# Reshaping a nanobody against a Rhodococcus YbaB/EbfC protein

A lone tryptophan marked the binding site on the target, a YbaB/EbfC family DNA-binding protein from Rhodococcus. It sat on a strand near a methionine and a histidine, with a helix rich in basic side chains close by. None of these binders was made or assayed, so every structure and outcome is a computed prediction.

Target sequence: MLEDVMAGLGEVTAEAMSVDGRVWVQVDGGGGMIALHLAESACRLEAAELSAAILATAHEAARIAARKRDRLLSDLRESFR

Starting nanobody: EVQLVESGGGVVQPGGSLRLSCAASGFTIRGASLYWYRQAAGIERELIASIDTDDFTYYVDSVKGRFTISRDNSENTMYLQMNSLRAEDTGLYYCAAFPLRPRSPGEPFVYWGQGTLVTVSS

Predicted starting complex, target first:
């Protein structure tokens, strides 16, 4: 039971796309980046601008992952009452 | 061939409502992360809402509580319900999709629609 929940939490992933649509990031349940895709036009950004976009996008994806984890834990609590 | 077609844009008074649709073909939206972007004149396109394959949603602060993103997998269509519209909501609204299926060689990772115009004016 608990091991099944931990396995489910380990399967959480989340994705986000940058404000301008040039950066896409996928993270695992802990917020670790597991995929990064850049549109061809992203390569024309200044390095600092691109770095900021990647960071912001990864933070957004991590926020979404945290929401998914919270929903799983909430659902579990409901099932054990 | 993957296509996204937006519809439902138009002219509306402040405080009014519109519902945008994004009809997808060439892939199944059930397996995609879906996005709404908008572009006002003279401004770069910005993300305003998203919904992922688990139906988790995201909204920027400027639209929270007024806009609702949803999908209908049986009609392969995504929607954006826009309520309490303001002049600042005027712009071209684009849908975008990232199918999470394995990609074929040469396939783009994100597909974009052509945009539908929303004008909020008195």

Residues are numbered sequentially along each chain, without an antibody numbering scheme. In the starting model, the nanobody's CDR3 loop covered target Trp24 and His37, CDR1 reached target Glu15, Met17 and Trp24, and CDR2 lay against the helix. Each mutant was built on the working design, meaning the best nanobody up to that point, and compared with it.

## 1. Positions 56 and 103

Glutamate in place of Phe56, with serine in place of Arg103, underperformed in silico. In CDR2, Phe56 had rested against target Arg67, Lys68 and Arg71, while Arg103 in CDR3 only grazed target His37. The mutant had no reliable pose. An acid might seem suited to a basic patch, but arginine and lysine also have long carbon stems that can support a ring, and losing that packing may have mattered.

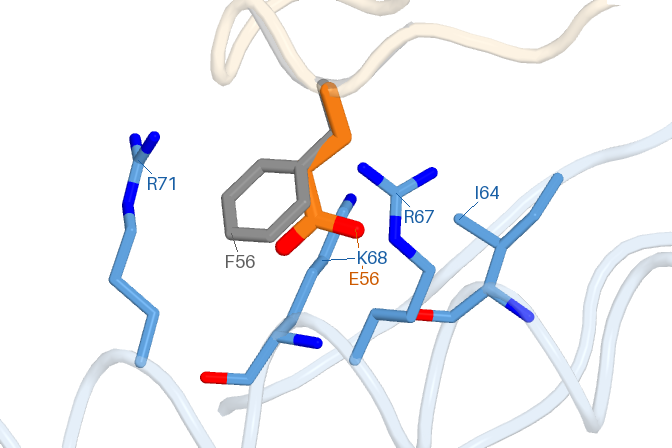
Glutamate (orange) in place of Phe56 (gray), overlaid on the earlier pose, with target Ile64, Arg67, Lys68 and Arg71 in blue. Here and below, any dashes link polar atoms that lie close in one sampled model; only those that persist from model to model count as bonds in the text.

## 2. Positions 35 and 56

The pairing of phenylalanine in place of Tyr35 and glutamine in place of Phe56 was disfavored by the calculation. Tyr35, in CDR1, had touched target Met17 and hydrogen-bonded to target Trp24. Phenylalanine lacked its hydroxyl, and glutamine removed the ring facing the helix. With no dependable model of the complex, either loss could have been responsible.

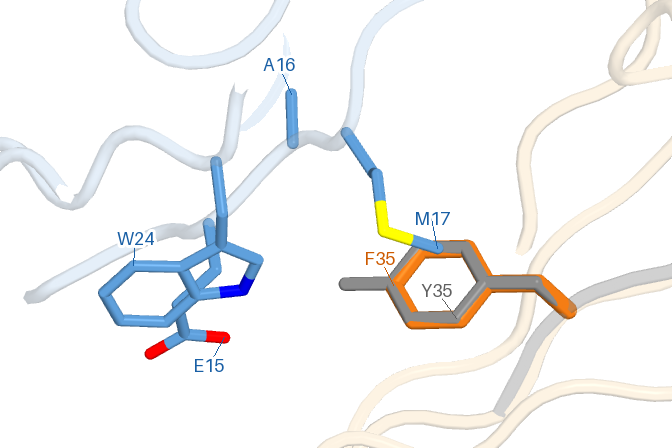
Phenylalanine in place of Tyr35, overlaid on the earlier pose, near target Glu15, Met17 and Trp24.

## 3. Position 98

Arginine in place of Phe98 outperformed the starting nanobody in silico. This CDR3 phenylalanine had leaned on target Trp24 and His37. Arginine kept the tryptophan contact and added a salt bridge to target Glu15, suggesting that the spot suited a long side chain with a charged tip.

Nearby, binder Tyr35 switched its hydrogen bond from target Trp24 to Glu15. In the framework, Glu44 paired with target Arg22 and Leu47 met target Val19, while Tyr37 lost its packing against target Met17 and Val19. Arg98 was carried forward.

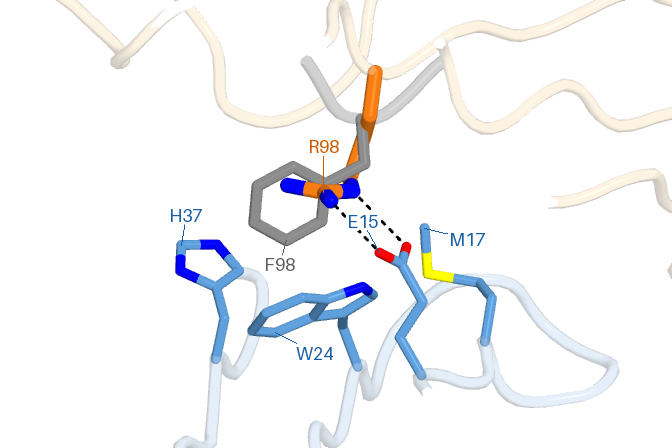
Arginine in place of Phe98, among target Glu15, Met17, Trp24 and His37.

## 4. Positions 57 and 58

Proline in place of Thr57, together with isoleucine in place of Tyr58, was predicted to be advantageous. The tyrosine had lain against target Glu60, whereas isoleucine found a nonpolar partner in target Ile64, as did binder Phe56. Proline gave up a backbone hydrogen bond to target Arg67, though it may have stiffened CDR2. Neither mutation could be credited alone.

Binder Arg98 exchanged its salt bridge for a hydrogen bond to target His37, binder Phe109 reached target Met17, and binder Glu44 lost its salt bridge. Both mutations entered the working design.

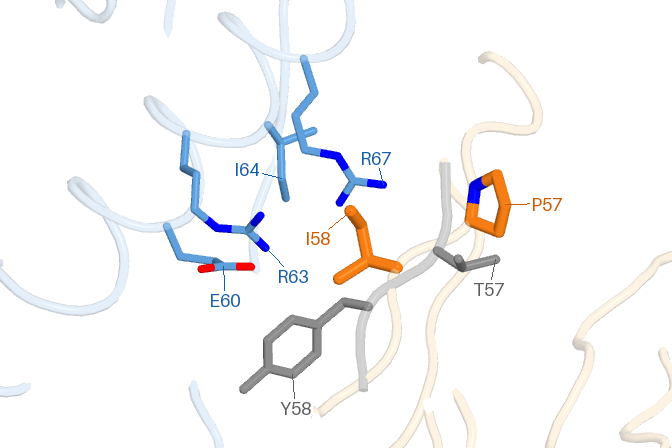
Isoleucine in place of Tyr58 and proline in place of Thr57, beside target Glu60, Arg63, Ile64 and Arg67.

## 5. Positions 58 and 109

With phenylalanine in place of Ile58 and tyrosine in place of Phe109, the mutant underperformed badly in silico. Phe109, in CDR3, had nestled among target Met17, Arg22, Val23, Trp24, His37, Leu38 and Ala39. No trustworthy pose emerged. An added hydroxyl may have crowded that niche, or a ring at position 58 may have fitted poorly against target Ile64.

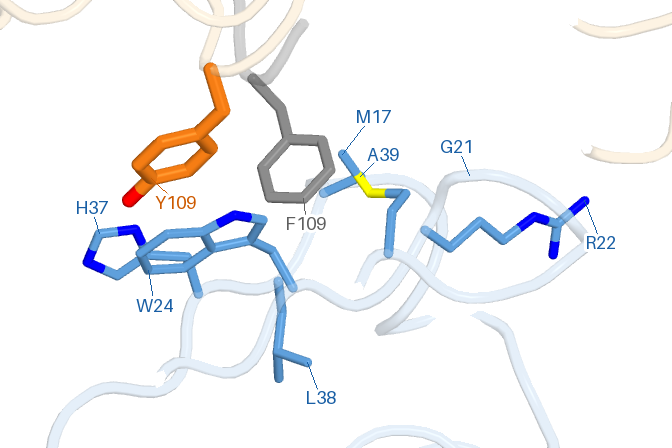
Tyrosine in place of Phe109, overlaid on the earlier pose, with target Met17, Trp24, His37 and Ala39.

## 6. Positions 33 and 109

Histidine in place of Ser33, plus tryptophan in place of Phe109, was predicted to be severely damaging. The small CDR1 serine had hydrogen-bonded to target Glu15, and Phe109 was already closely surrounded. Both replacements added bulk, making crowding a plausible cause, although the mutant could not be placed with confidence.

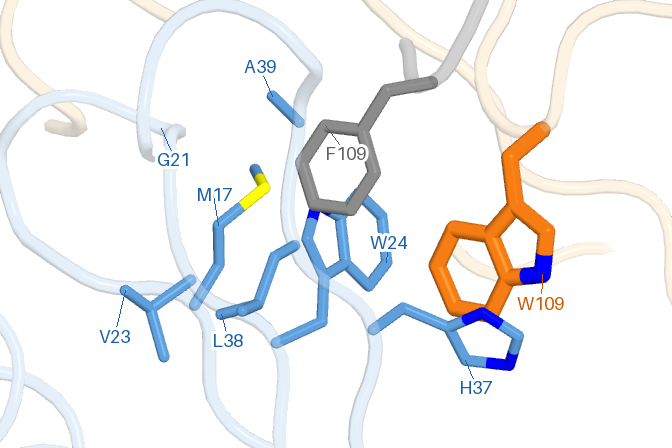
Tryptophan in place of Phe109, with target Met17, Val23, Trp24 and His37.

## 7. Positions 33 and 56

Asparagine in place of Ser33 and tyrosine in place of Phe56 were together strongly disfavored by the calculation. Asparagine could still donate a hydrogen bond, but its longer reach may not have suited target Glu15. Tyrosine added a polar group to a ring lying on target Ile64 and its basic neighbors. The pose was too uncertain to check either idea.

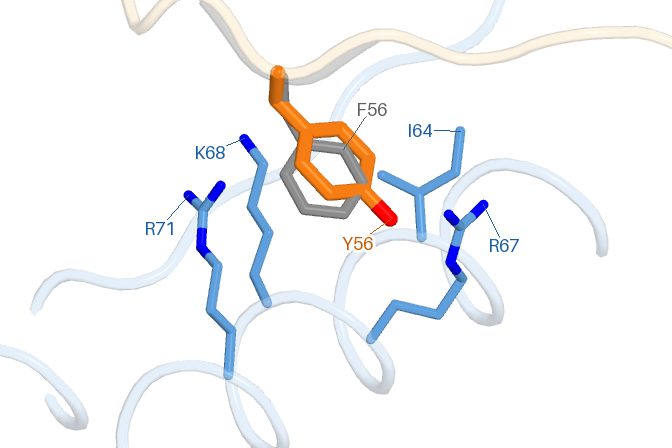
Tyrosine in place of Phe56, overlaid on the earlier pose, against target Ile64, Arg67, Lys68 and Arg71.

## 8. Position 109

Arginine in place of Phe109 was, by itself, predicted to be highly damaging. The phenyl ring had fitted between target Met17, Trp24, His37 and their neighbors, and without it no convincing complex formed. This single mutation showed the position's sensitivity directly. Burying a charge there, close to target Arg22, was probably costly.

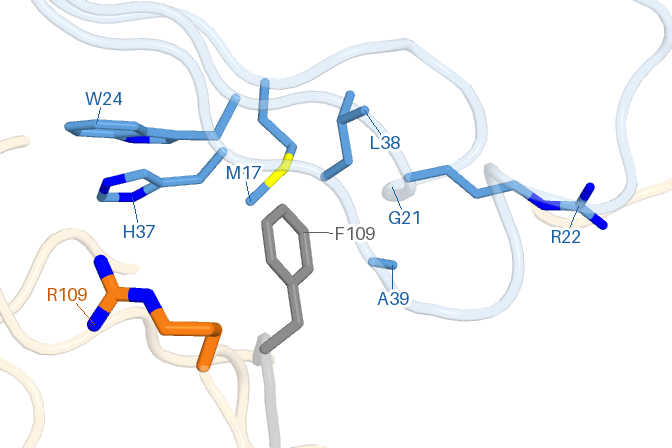
Arginine in place of Phe109, overlaid on the earlier pose, with target Met17, Arg22, Trp24 and His37.

## 9. Positions 53 and 56

A mutant carrying tyrosine in place of Thr53 and methionine in place of Phe56 underperformed by a wide margin in silico. Thr53, in CDR2, had only brushed target Glu15, while Phe56 had packed broadly on the helix. The new pose was unresolved. Flexible methionine may have been a poor substitute for a flat ring, or the tyrosine may have been too large.

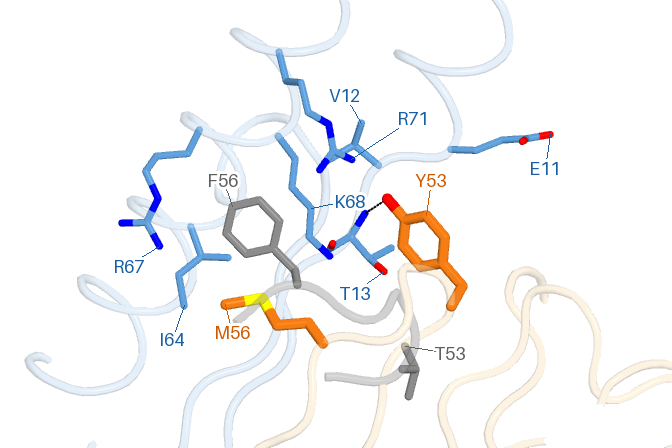
Methionine in place of Phe56 and tyrosine in place of Thr53, with target Glu11, Thr13, Ile64, Lys68 and Arg71.

## 10. Positions 98 and 103

Phenylalanine in place of Arg98, accompanied by asparagine in place of Arg103, was disfavored by the calculation. The restored ring lay against target Trp24 and His37 but could not make arginine's hydrogen bond to the histidine. Binder Tyr35 lost its bond to target Glu15, and binder Leu47 its backbone bond to target Val19. Position 103 had no lasting contact before or after, so position 98 seemed the likelier cause.

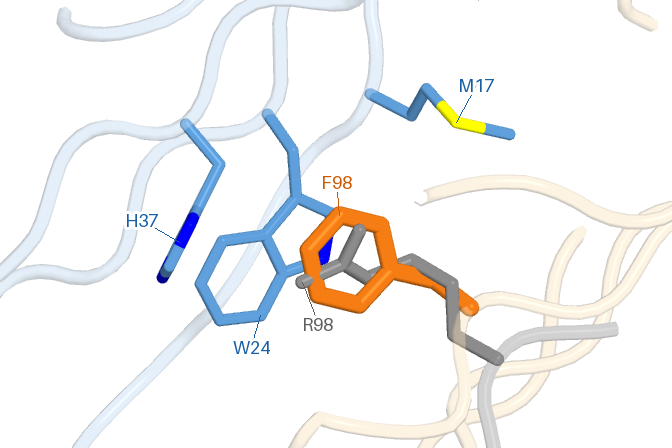
Phenylalanine in place of Arg98, next to target Met17, Trp24 and His37.

## 11. Positions 58 and 100

Tyrosine in place of Ile58, with arginine in place of Leu100, was predicted to be very damaging. Tyrosine left target Ile64 for Glu60, while position 100, in CDR3, made no consistent contact in either form. Framework Tyr37 lost its hydrogen bonds to the backbone of target Ser18 and Gly21, and binder Arg98 traded its bond to target His37 for a salt bridge to Glu15. These distant changes suggested that the nanobody had shifted on the site.

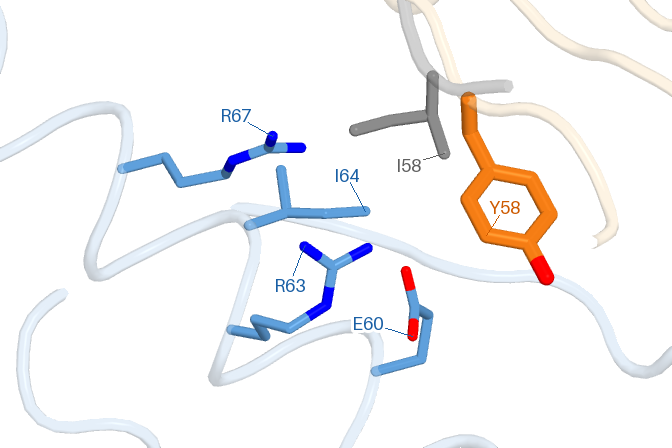
Tyrosine in place of Ile58, beside target Glu60, Arg63, Ile64 and Arg67.

## 12. Positions 53 and 98

Leucine in place of Thr53 and histidine in place of Arg98 jointly underperformed in silico. Leucine, like threonine, scarcely reached target Glu15. Histidine both packed against and hydrogen-bonded to target Trp24 and His37, so its own contacts did not explain the result. The cost may have arisen around target Glu15, which lost its bond to binder Tyr35 and came close to the like charge of binder Asp52.

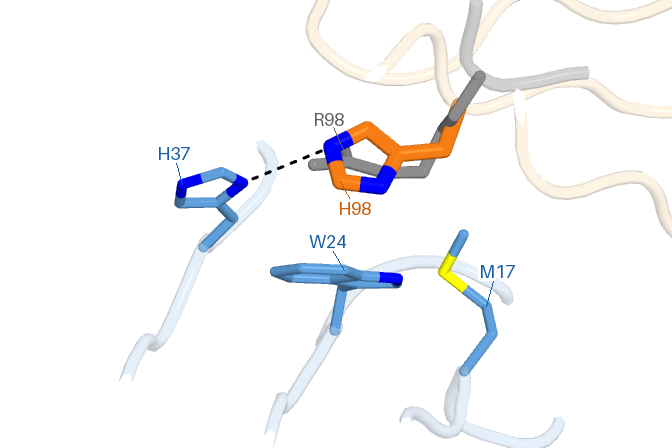
Histidine in place of Arg98, with target Met17, Trp24 and His37.

## 13. Position 103

Tyrosine in place of Arg103 was disfavored by the calculation. Arginine had had no stable partner, whereas tyrosine settled against target His37, and binder Arg98 regained its salt bridge to target Glu15. However, framework Tyr37 and Leu47 lost contacts with target Gly21 and Val19, respectively. The gains in CDR3 apparently did not repay a looser hold on that target loop.

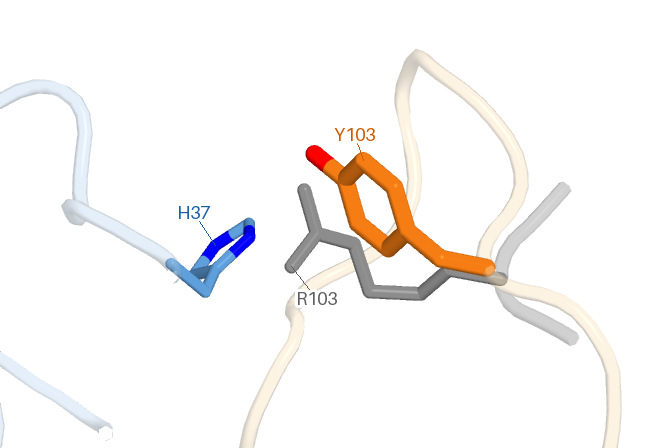
Tyrosine in place of Arg103, near target His37.

## 14. Positions 33 and 103

The combination of glutamate in place of Ser33 and leucine in place of Arg103 was predicted to be seriously damaging. Serine's hydrogen-bond partner, target Glu15, would now have faced another acid, while Arg103 had no regular contact to lose. Charge repulsion was a reasonable inference, but there was no credible pose to confirm it.

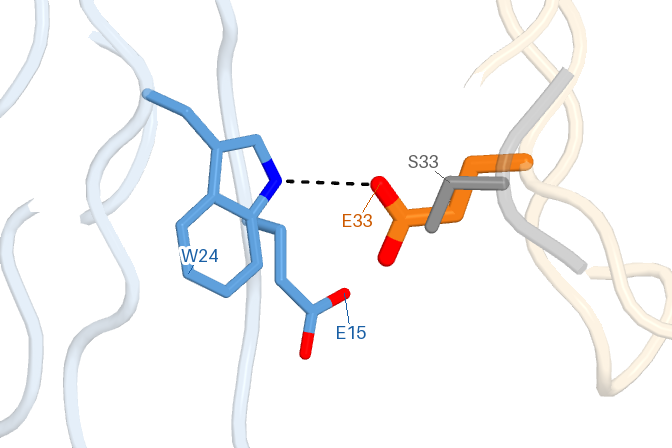
Glutamate in place of Ser33, with target Glu15 and Trp24.

## 15. Positions 56 and 109

Asparagine in place of Phe56, along with valine in place of Phe109, greatly underperformed in silico. One ring had covered the target's helix and the other had filled the niche beside target Trp24. The smaller replacements probably could not span those surfaces, and the model found no well-defined placement.

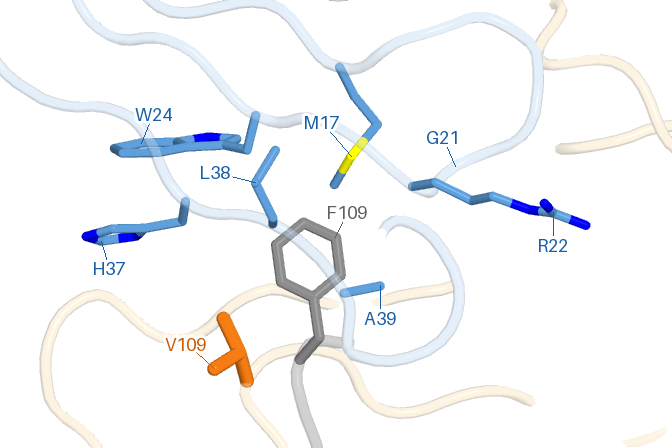
Valine in place of Phe109, overlaid on the earlier pose, among target Met17, Trp24, His37 and Leu38.

## 16. Positions 58 and 100

Aspartate in place of Ile58, with arginine in place of Leu100, was favored by the calculation. Aspartate kept the contact with target Ile64 and added salt bridges to target Arg63 and Arg67. Binder Pro57 gained a backbone hydrogen bond to target Arg67, and binder Val110 met target Met17. These gains apparently outweighed repulsion between the aspartate and target Glu60, and between binder Lys64 and target Arg63.

Arg100 found no steady partner. Mutant 11 differed from this one only at position 58, so the gap between them reflected aspartate versus tyrosine. Asp58 and Arg100 were both retained.

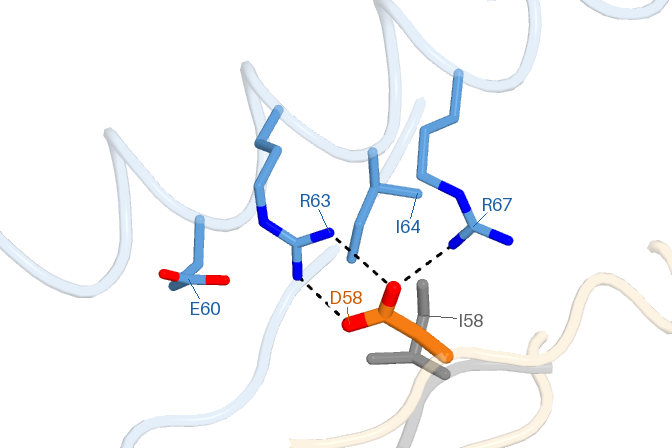
Aspartate in place of Ile58, among target Glu60, Arg63, Ile64 and Arg67.

## 17. Positions 52 and 110

Proline in place of Asp52 and tryptophan in place of Val110 were, as a pair, heavily disfavored by the calculation. Asp52, in CDR2, had touched target Glu15 and formed a salt bridge with target Lys68, and Val110, in CDR3, had rested on target Met17. Proline removed the charge and may have bent the loop, while tryptophan may have been too bulky. No reliable pose was available to separate these effects.

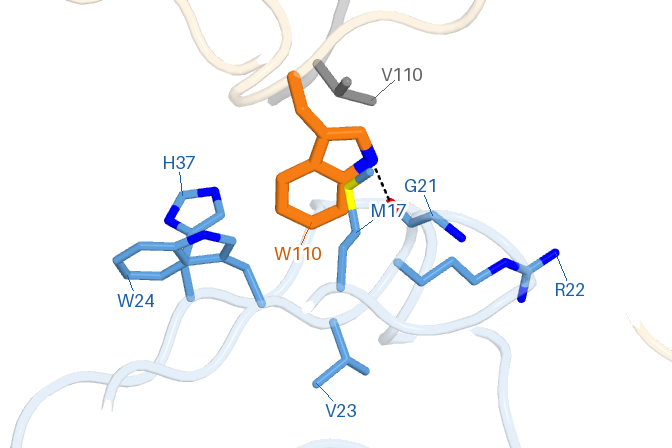
Tryptophan in place of Val110, with target Met17, Gly21, Trp24 and His37.

## 18. Positions 28 and 110

Aspartate in place of Thr28, with alanine in place of Val110, outperformed the working design in silico. Position 28, in CDR1, had no persistent contact either way, and alanine only skimmed target Met17, where valine had packed. Framework Arg45 gained a hydrogen bond to the backbone of target Asp20. The smaller side chain may have let the framework settle, but the mutated residues' own contacts did not explain the gain. Both mutations were kept.

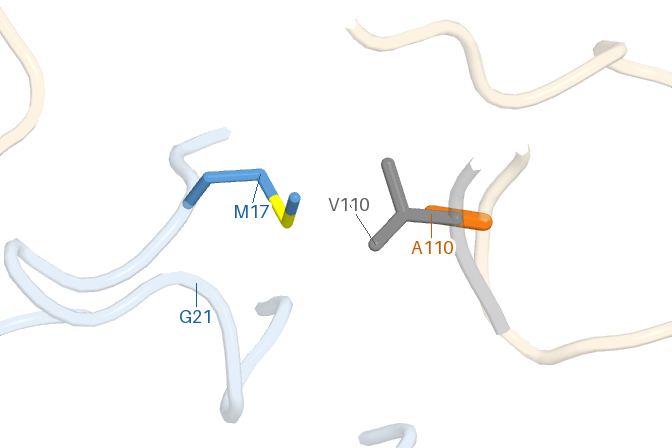
Alanine in place of Val110, near target Met17 and Gly21.

## The final design

Mutant 18 was the best overall, with a confidently modelled interface, and it far outperformed the starting nanobody in silico. It carried the new residues Asp28, Pro57, Asp58, Arg98, Arg100 and Ala110.

Final sequence: EVQLVESGGGVVQPGGSLRLSCAASGFDIRGASLYWYRQAAGIERELIASIDTDDFPDYVDSVKGRFTISRDNSENTMYLQMNSLRAEDTGLYYCAARPRRPRSPGEPFAYWGQGTLVTVSS

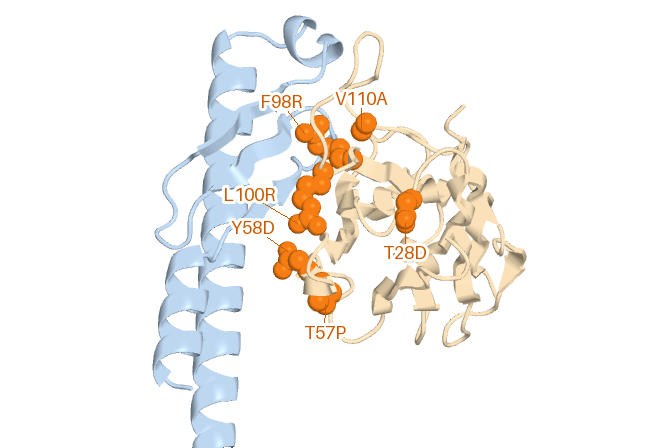
The final complex, with the target in pale blue, the nanobody in pale orange and the side chains that differ from the start as orange spheres.

## What this target wants from a binder

On the target's strands, the predictions favored phenylalanine at binder position 109, filling the niche around target Met17, Trp24 and His37. Beside it they favored arginine at 98, which combined packing with polar bonding. The hydroxyl-bearing Ser33 and Tyr35 of the binder supplied hydrogen bonds to target Glu15.

Along the helix, the favored arrangement was a phenyl ring at binder position 56 flanked by acids: Asp52 and Asp54 for target Lys68, and Asp58 for target Arg63 and Arg67. The framework also carried part of the modelled interface, with Tyr37, Arg45 and Leu47 bonding to the backbone of the target loop from Ser18 to Gly21. Asp28, Pro57, Arg100 and Ala110 each arrived with another mutation, so their separate value remained unknown.

The predictions argued against arginine at 109 and against gaining a peripheral contact at the expense of the framework's hold. Every mutant that replaced binder Phe56 or Phe109, enlarged Ser33, or introduced an aromatic ring at 58 or 110 was disfavored, although most of that evidence came from paired mutations.